# Side-chain replacements in a minibinder against an HU family DNA-binding protein

The HU family DNA-binding protein from Candidatus Midichloriaceae posed a mixed chemical problem: a binder had to cover hydrophobic helices and strands while accommodating an extended arm rich in arginine and lysine. All structures and outcomes here were computational predictions, untested by experiment.

Target sequence: MNKSDFVDGLSKELGKSKAETARLLDSVLKHVVNTVTQNDELQFIGFGTFKKKDIAERKVRTPKGTVAKVRAQKRISFTVGKEFKRIVNGE

Starting design: SRRRRRRRREEEEEEEEEEATAATIQALLEQNQQKIITAAAALVVVGFLFRNRGGGGRETLKKLAKKAEDEFEEAEEQMEKLEDLLET

Predicted complex (target, then binder):
């Protein structure tokens, strides 16, 4: 399933247009990223937690067998909460 | 000499391949991270709607939650595959 299919289903549930629903999701995404970038963590109790991780420089082998360096970076991860798992499994 | 110029070309080609390889991996990591964040945000949105709305639409919300969870798991699996290529 892609974002467009998810937005279609969500828009019907909300009673909003697809465009309004897509803008809502984009706003949520921007807020999550901004918050976690500034505060290292954003917790939705029961549903899950976003965290910022510092990922060290890593290495990968090229096709010729030499070594390339993948730059250190910051990464946002998400851990799913228990209440969400009950929703997906049908309570 | 011709041998020195050939060695310089080979070194330049290796450096170019290294830069291209690193850029490709960085792009794939960023792509999959964006998919993870998008799916996770969708999960949270659907979760809050499920808890905060009365019984109407709960079956639709469960289907949406399952779809978003599947996307999240797929993106996490792709991230793990990429991480398997990387060494400390």
């Amino acid at each position: 399933m892609n974002k467009s299919d998810f937005v279609d289903g969500l828009s019907k549930e909300l009673g909003k247009s697809k465009a309004e629903t897509a803008r809502l999701l984009d706003s949520v995404l921007k807020h999550v990223v901004n918050t976690v970038t500034q505060n290292d963590e954003l917790q939705f109790i029961g549903f899950g937690t976003f965290k910022k991780k510092d990922i060290a420089e890593r290495k990968v082998r090229t096709p010729k067998g030499t070594v390339a360096k993948v730059r250190a970076q910051k990464r946002i991860s998400f851990t799913v909460g228990k209440e969400f798992k009950r929703i997906v499994n049908g309570e | 000499s011709r041998r020195r110029r050939r060695r310089r070309r080979e070194e330049e080609e290796e450096e170019e391949e290294e830069e291209a390889t690193a850029a490709t991996i960085q792009a794939l990591l960023e792509q999959n991270q964006q998919k993870i964040i998008t799916a996770a945000a969708a999960l949270v949105v659907v979760g809050f709607l499920f808890r905060n709305r009365g019984g109407g639409g709960r079956e639709t919300l469960k289907k949406l939650a399952k779809k978003a969870e599947d996307e999240f798991e797929e993106a996490e699996e792709q991230m793990e595959k990429l991480e398997d290529l990387l060494e400390t």

The 88-residue binder had two helices. Each variant was compared with the baseline, the best design up to that point. Residues belong to the binder unless identified as the target's.

## Glu13 to Asp, Leu61 to Phe

Glu13 to Asp with Leu61 to Phe gave a predicted loss of affinity. In helix 1, Asp13 still only grazed target Lys64; in helix 2, Phe61 still met target Glu13. Ile25 and Glu69 lost packing elsewhere, but the local contacts offered no explanation.

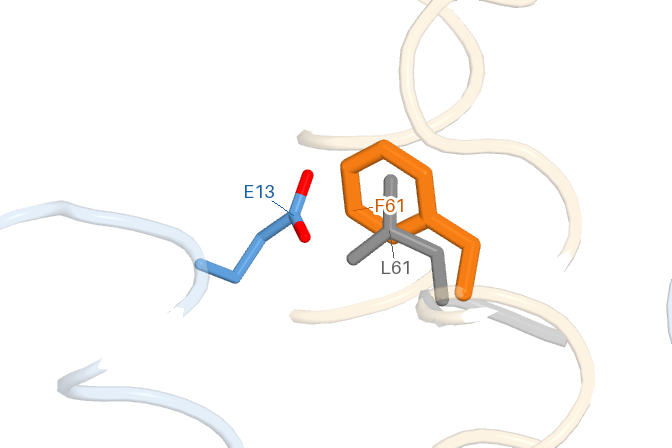
Leu61 to Phe beside target Glu13, with the old side chain gray, the new one orange and target residues blue. Only one of the repeated predictions is pictured each time, with dashes for its possible hydrogen bonds; the text counts only contacts that most of the models share.

## Gln26 to Asn, Gln33 to Tyr

The variant with Gln26 to Asn and Gln33 to Tyr was predicted to bind far less strongly, and could not be placed reliably. In helix 1, Gln26 had touched target Arg71, while Gln33 had hydrogen-bonded to the backbone of target Ile76. Neither shorter asparagine nor bulky tyrosine would easily reproduce glutamine's reach.

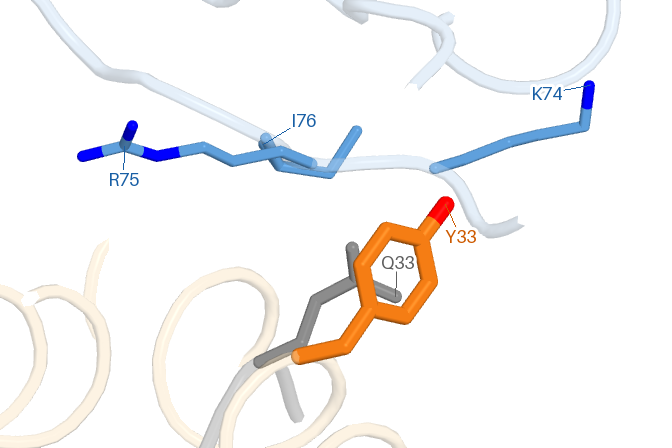
Gln33 to Tyr near target Lys74, Arg75 and Ile76.

## Phe50 to Asp, Leu86 to His

Phe50 to Asp with Leu86 to His was a large step backward in predicted binding. Asp50, in helix 1, put a charge against hydrophobic target Ile87. Near the C-terminus, His86 gave up leucine's packing on target Arg58 and Val70. Either loss of hydrophobicity could have been costly.

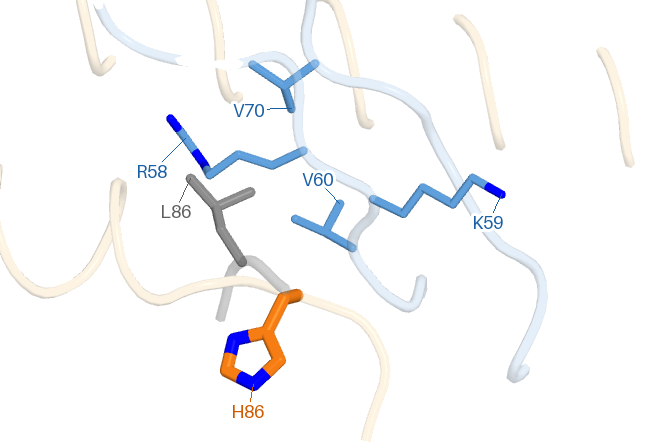
Leu86 to His near target Arg58, Lys59, Val60 and Val70.

## Ala42 to Tyr, Leu64 to Met

Ala42 to Tyr with Leu64 to Met tended to leave predicted binding alone. Midway along helix 1, Tyr42 kept target Phe6 and added target Leu25, while Thr38 lost packing nearby. In helix 2, similarly hydrophobic Met64 retained leucine's target partners, Phe6, Gly9 and Leu10.

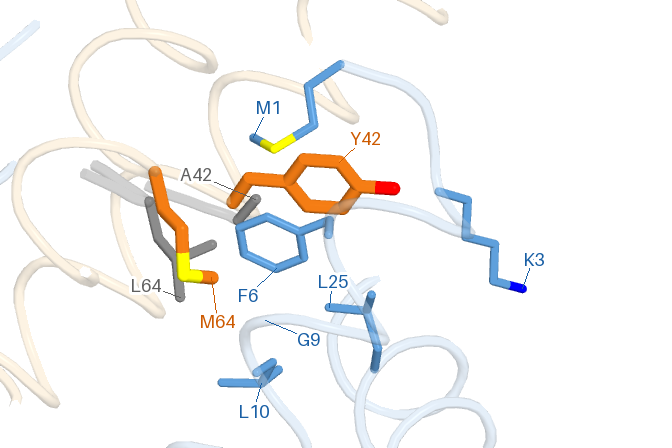
Leu64 to Met and Ala42 to Tyr near target Phe6, Gly9, Leu10 and Leu25.

## Glu15 to Ala, Ala42 to Arg

With Glu15 to Ala and Ala42 to Arg, the predicted hold on the target was stronger. Position 15, in helix 1, made no steady contact either way. Arg42 packed against target Lys3 as well as Phe6, perhaps through its long aliphatic stem, and Glu17 gained a hydrogen bond to target Thr62. Both replacements entered the baseline, their contributions unseparated.

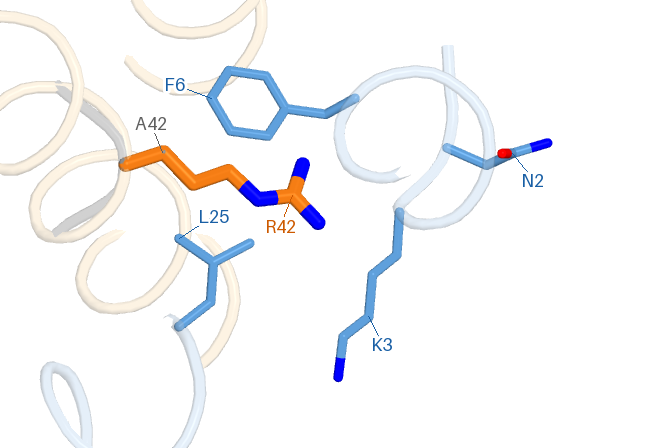
Ala42 to Arg near target Lys3 and Phe6.

## Arg42 to Leu, Gly47 to Ser

Arg42 to Leu with Gly47 to Ser lowered predicted affinity. Leu42 exchanged target Lys3 for Leu25, and Ser47, further along helix 1, pressed more closely on target Phe47. Glu17 lost its bond to target Thr62. Like tyrosine earlier, leucine reached target Leu25 without evident benefit.

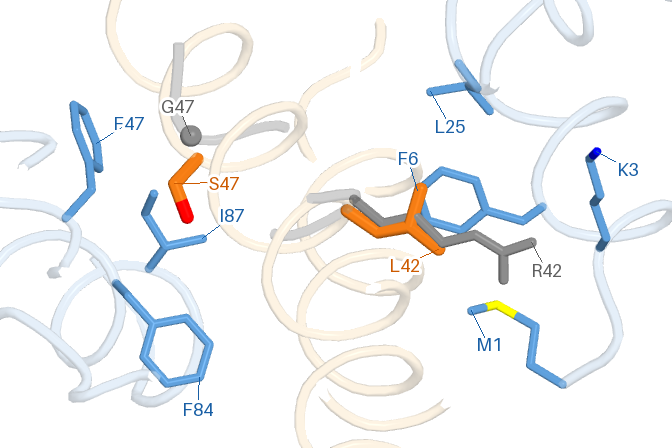
Arg42 to Leu and Gly47 to Ser near target Lys3, Phe6, Leu25 and Phe47.

## Glu17 to Val, Leu49 to Lys

The variant with Glu17 to Val and Leu49 to Lys bound far less strongly in the prediction, with no dependable pose. Both positions lay in helix 1. Glu17 had hydrogen-bonded to target Thr62 and the backbone of target Lys64, which valine's side chain could not do. Lysine introduced charge where Leu49 had covered target Leu14.

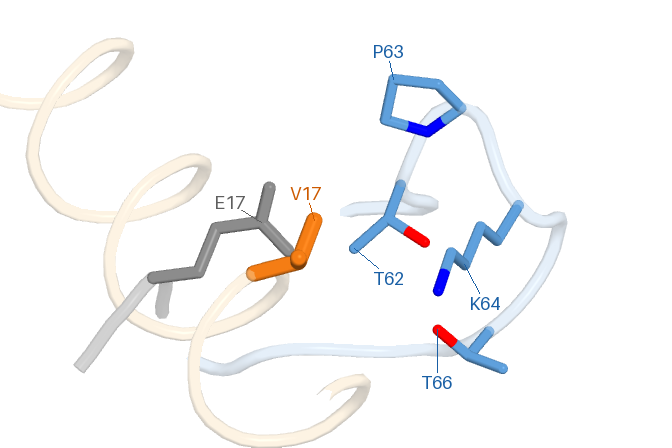
Glu17 to Val near target Thr62, Pro63 and Lys64.

## Gln34 to Glu, Phe50 to Met

Gln34 to Glu with Phe50 to Met was neither a gain nor a loss in predicted binding. Position 34, in helix 1, lost only a glancing contact with target Leu29. Met50 stayed against target Ile87, suggesting that a nonpolar side chain sufficed without a ring.

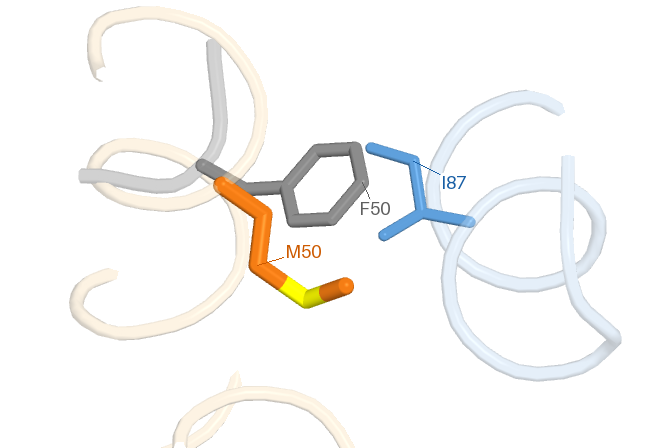
Phe50 to Met beside target Ile87.

## Gln26 to Leu, Ala65 to Trp

Gln26 to Leu with Ala65 to Trp tended to worsen predicted binding. Leu26 packed on target Val70 but forfeited the hydrogen bond that glutamine now made to target Gln73. In helix 2, Trp65 extended from target Phe84 to Val88, which Glu69 no longer touched, so the bulk may merely have displaced existing packing.

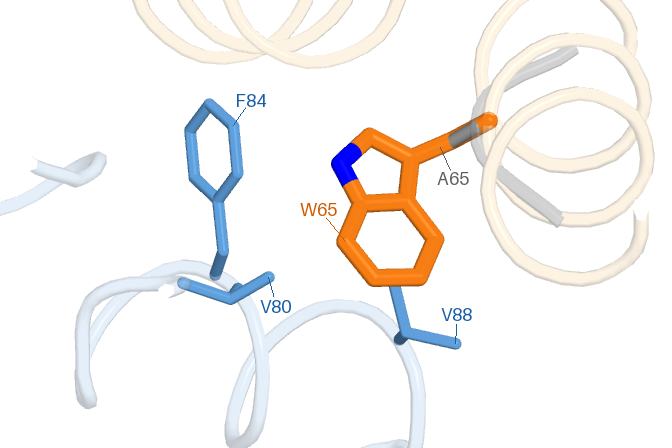
Ala65 to Trp near target Phe84 and Val88.

## Leu43 to Tyr, Phe72 to Pro

With Leu43 to Tyr and Phe72 to Pro, the predicted hold was much weaker and the binder's placement uncertain. Leu43, in helix 1, had contacted target Phe84, and Phe72 had covered target Phe78 and Val80. Proline removed that ring and probably disrupted helix 2, though crowding by tyrosine remained possible.

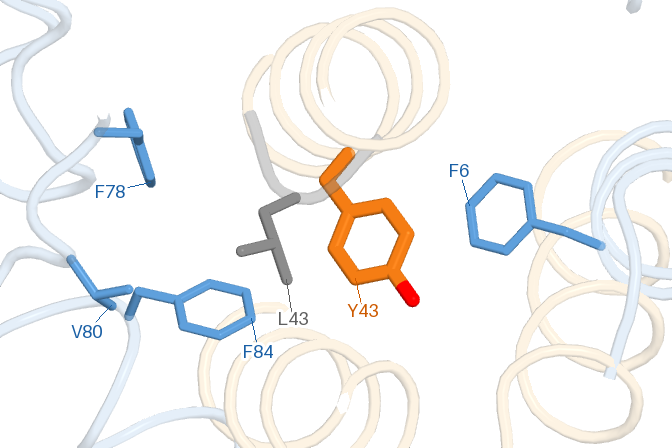
Leu43 to Tyr, laid onto the earlier design's pose, near target Phe78, Val80 and Phe84.

## Gln34 to Glu, Glu83 to Arg

Gln34 to Glu with Glu83 to Arg produced a large predicted loss of affinity. Glu34, again without steady contact, had been tolerated earlier, which implicated Arg83. The charge reversal in helix 2 abolished salt bridges to target Arg58 and Arg75 and presumably introduced repulsion.

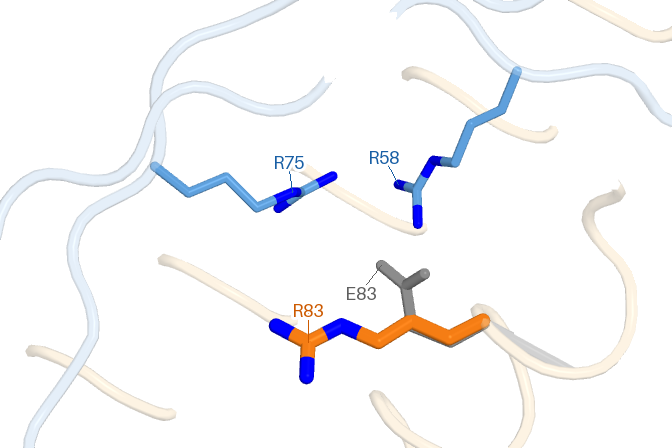
Glu83 to Arg near target Arg58 and Arg75.

## Leu29 to Val, Leu43 to Ala

The variant with Leu29 to Val and Leu43 to Ala was predicted to bind about as strongly as the baseline. Position 29, in helix 1, only skimmed target Gln73 and Arg75 either way. Ala43 still reached target Phe84, so leucine's bulk appeared dispensable here.

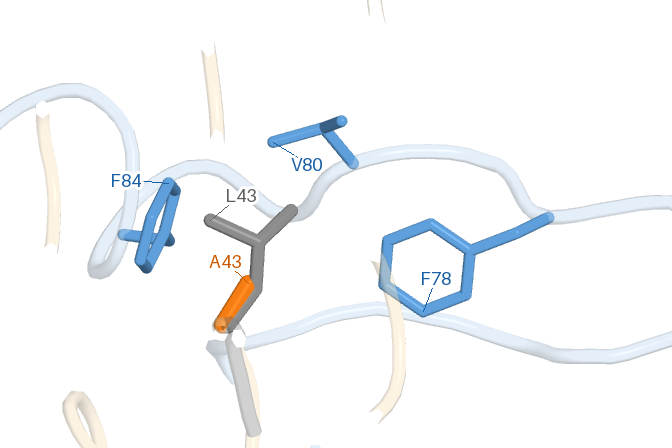
Leu43 to Ala near target Phe78, Val80 and Phe84.

## Thr21 to Met, Gly57 to Ala

Thr21 to Met with Gly57 to Ala was roughly neutral for predicted binding. Met21, in helix 1, kept target Ala68 but lost Thr62; in the connecting loop, Ala57 remained marginal to target Glu13. Glu17 also lost its bond to target Thr62, suggesting that this bond alone was not decisive.

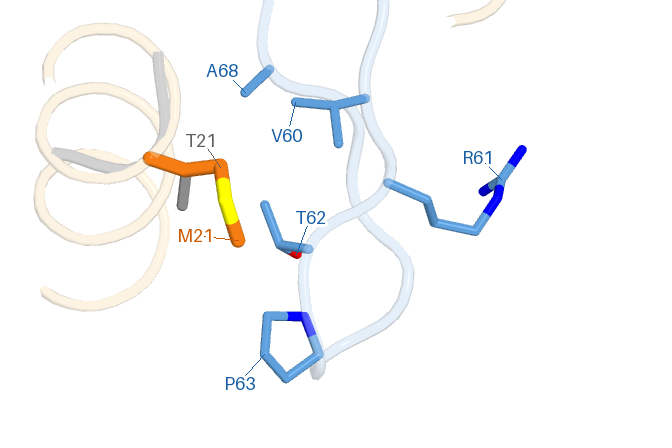
Thr21 to Met near target Thr62 and Ala68.

## Ile37 to Met, Glu71 to Lys

Ile37 to Met with Glu71 to Lys left predicted binding largely alone. In helix 1, Met37 added target Phe50 to isoleucine's target partners, Leu29 and Ile76. In helix 2, Lys71 lost contact with target Met1. These changes may have offset each other, or both mattered little.

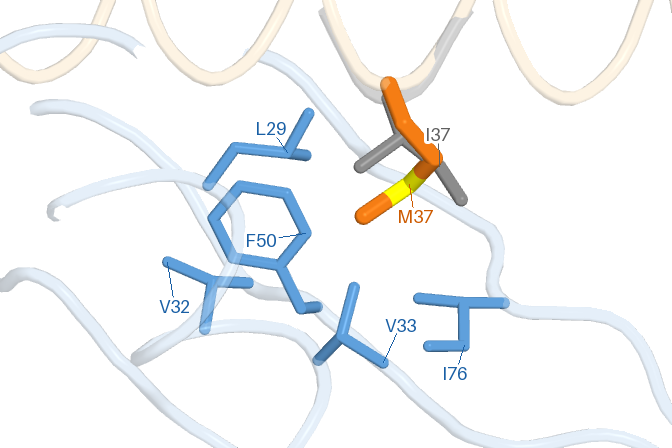
Ile37 to Met near target Leu29, Phe50 and Ile76.

## Arg51 to Lys, Lys67 to Glu

With Arg51 to Lys and Lys67 to Glu, the predicted hold was essentially unchanged. Late in helix 1, Lys51 kept target Phe47 but lost the salt bridge to target Glu83 and a hydrogen bond to the target Ile45 backbone. In helix 2, Glu67 still touched target Met1. Arginine's polar links therefore seemed expendable.

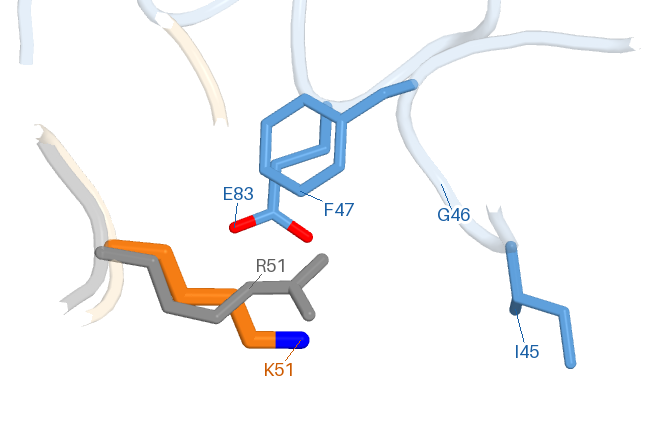
Arg51 to Lys near target Ile45, Phe47 and Glu83.

## Ala40 to Gly, Phe48 to Met

Ala40 to Gly with Phe48 to Met gave a predicted gain of affinity. In helix 1, Gly40 largely gave up contact with target Phe50 and Phe78, but Leu43 gained target Phe78 and Val80. Flexible Met48 packed against target Phe47, which phenylalanine had only brushed. Together they may have let the helix seat better, and both were carried forward.

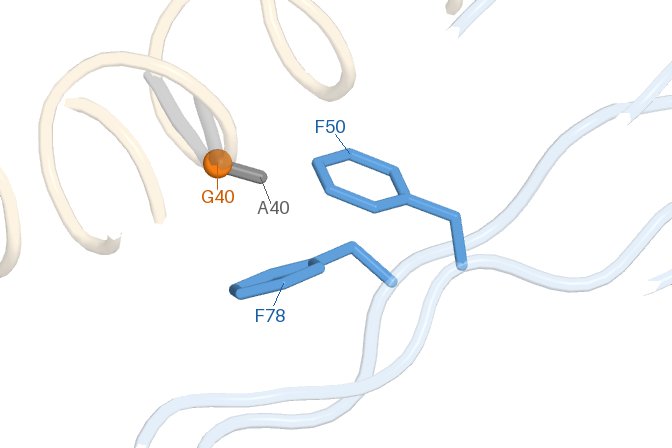
Ala40 to Gly near target Phe50 and Phe78.

## Ala41 to Tyr, Met48 to Val

The variant with Ala41 to Tyr and Met48 to Val was predicted to bind far less strongly. Tyr41 kept target Leu29, added target Val28 and hydrogen-bonded to the target Leu25 backbone, yet Ile37 lost target Leu29 and Val33. Shorter Val48 no longer held target Phe47. Crowding at 41, lost reach at 48, or both could have been responsible.

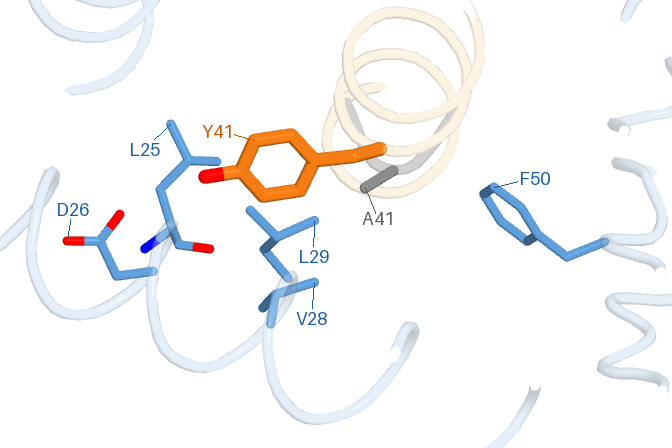
Ala41 to Tyr near target Leu25, Val28 and Leu29.

## What the predictions favored

The best design combined Glu15 to Ala, Ala40 to Gly, Ala42 to Arg and Phe48 to Met, and its interface was modelled with confidence.

Final design: SRRRRRRRREEEEEAEEEEATAATIQALLEQNQQKIITAGARLVVVGMLFRNRGGGGRETLKKLAKKAEDEFEEAEEQMEKLEDLLET

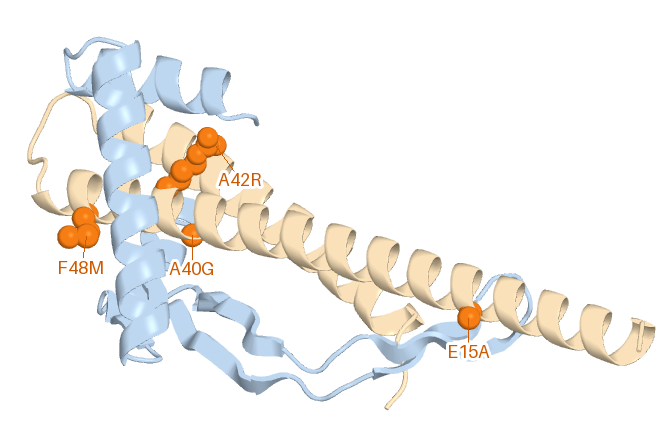
The final complex, with the target pale blue, the binder pale orange and side chains differing from the start as orange spheres.

The predictions favored a closely fitted hydrophobic center, with Ile37, Leu43, Val44 and Phe72 covering the target's strands, and Leu49, Phe50 and Leu64 its helices. Small residues at 40 and 41, arginine at 42 and methionine at 48 accompanied the best fit. Methionine was also tolerated at 37, 50 and 64.

Along the target's basic arm, they favored an acid at 83, the best-supported single preference, alongside hydrogen bonding from Glu17, Gln26 and Gln33 and nonpolar packing from Leu86. Because replacements came in pairs, most individual preferences remained inferences. The predictions argued against positive charge facing the target's arginines, charges on hydrophobic patches, proline within helix 2, and large aromatics at 41 or 65, even where these added contacts.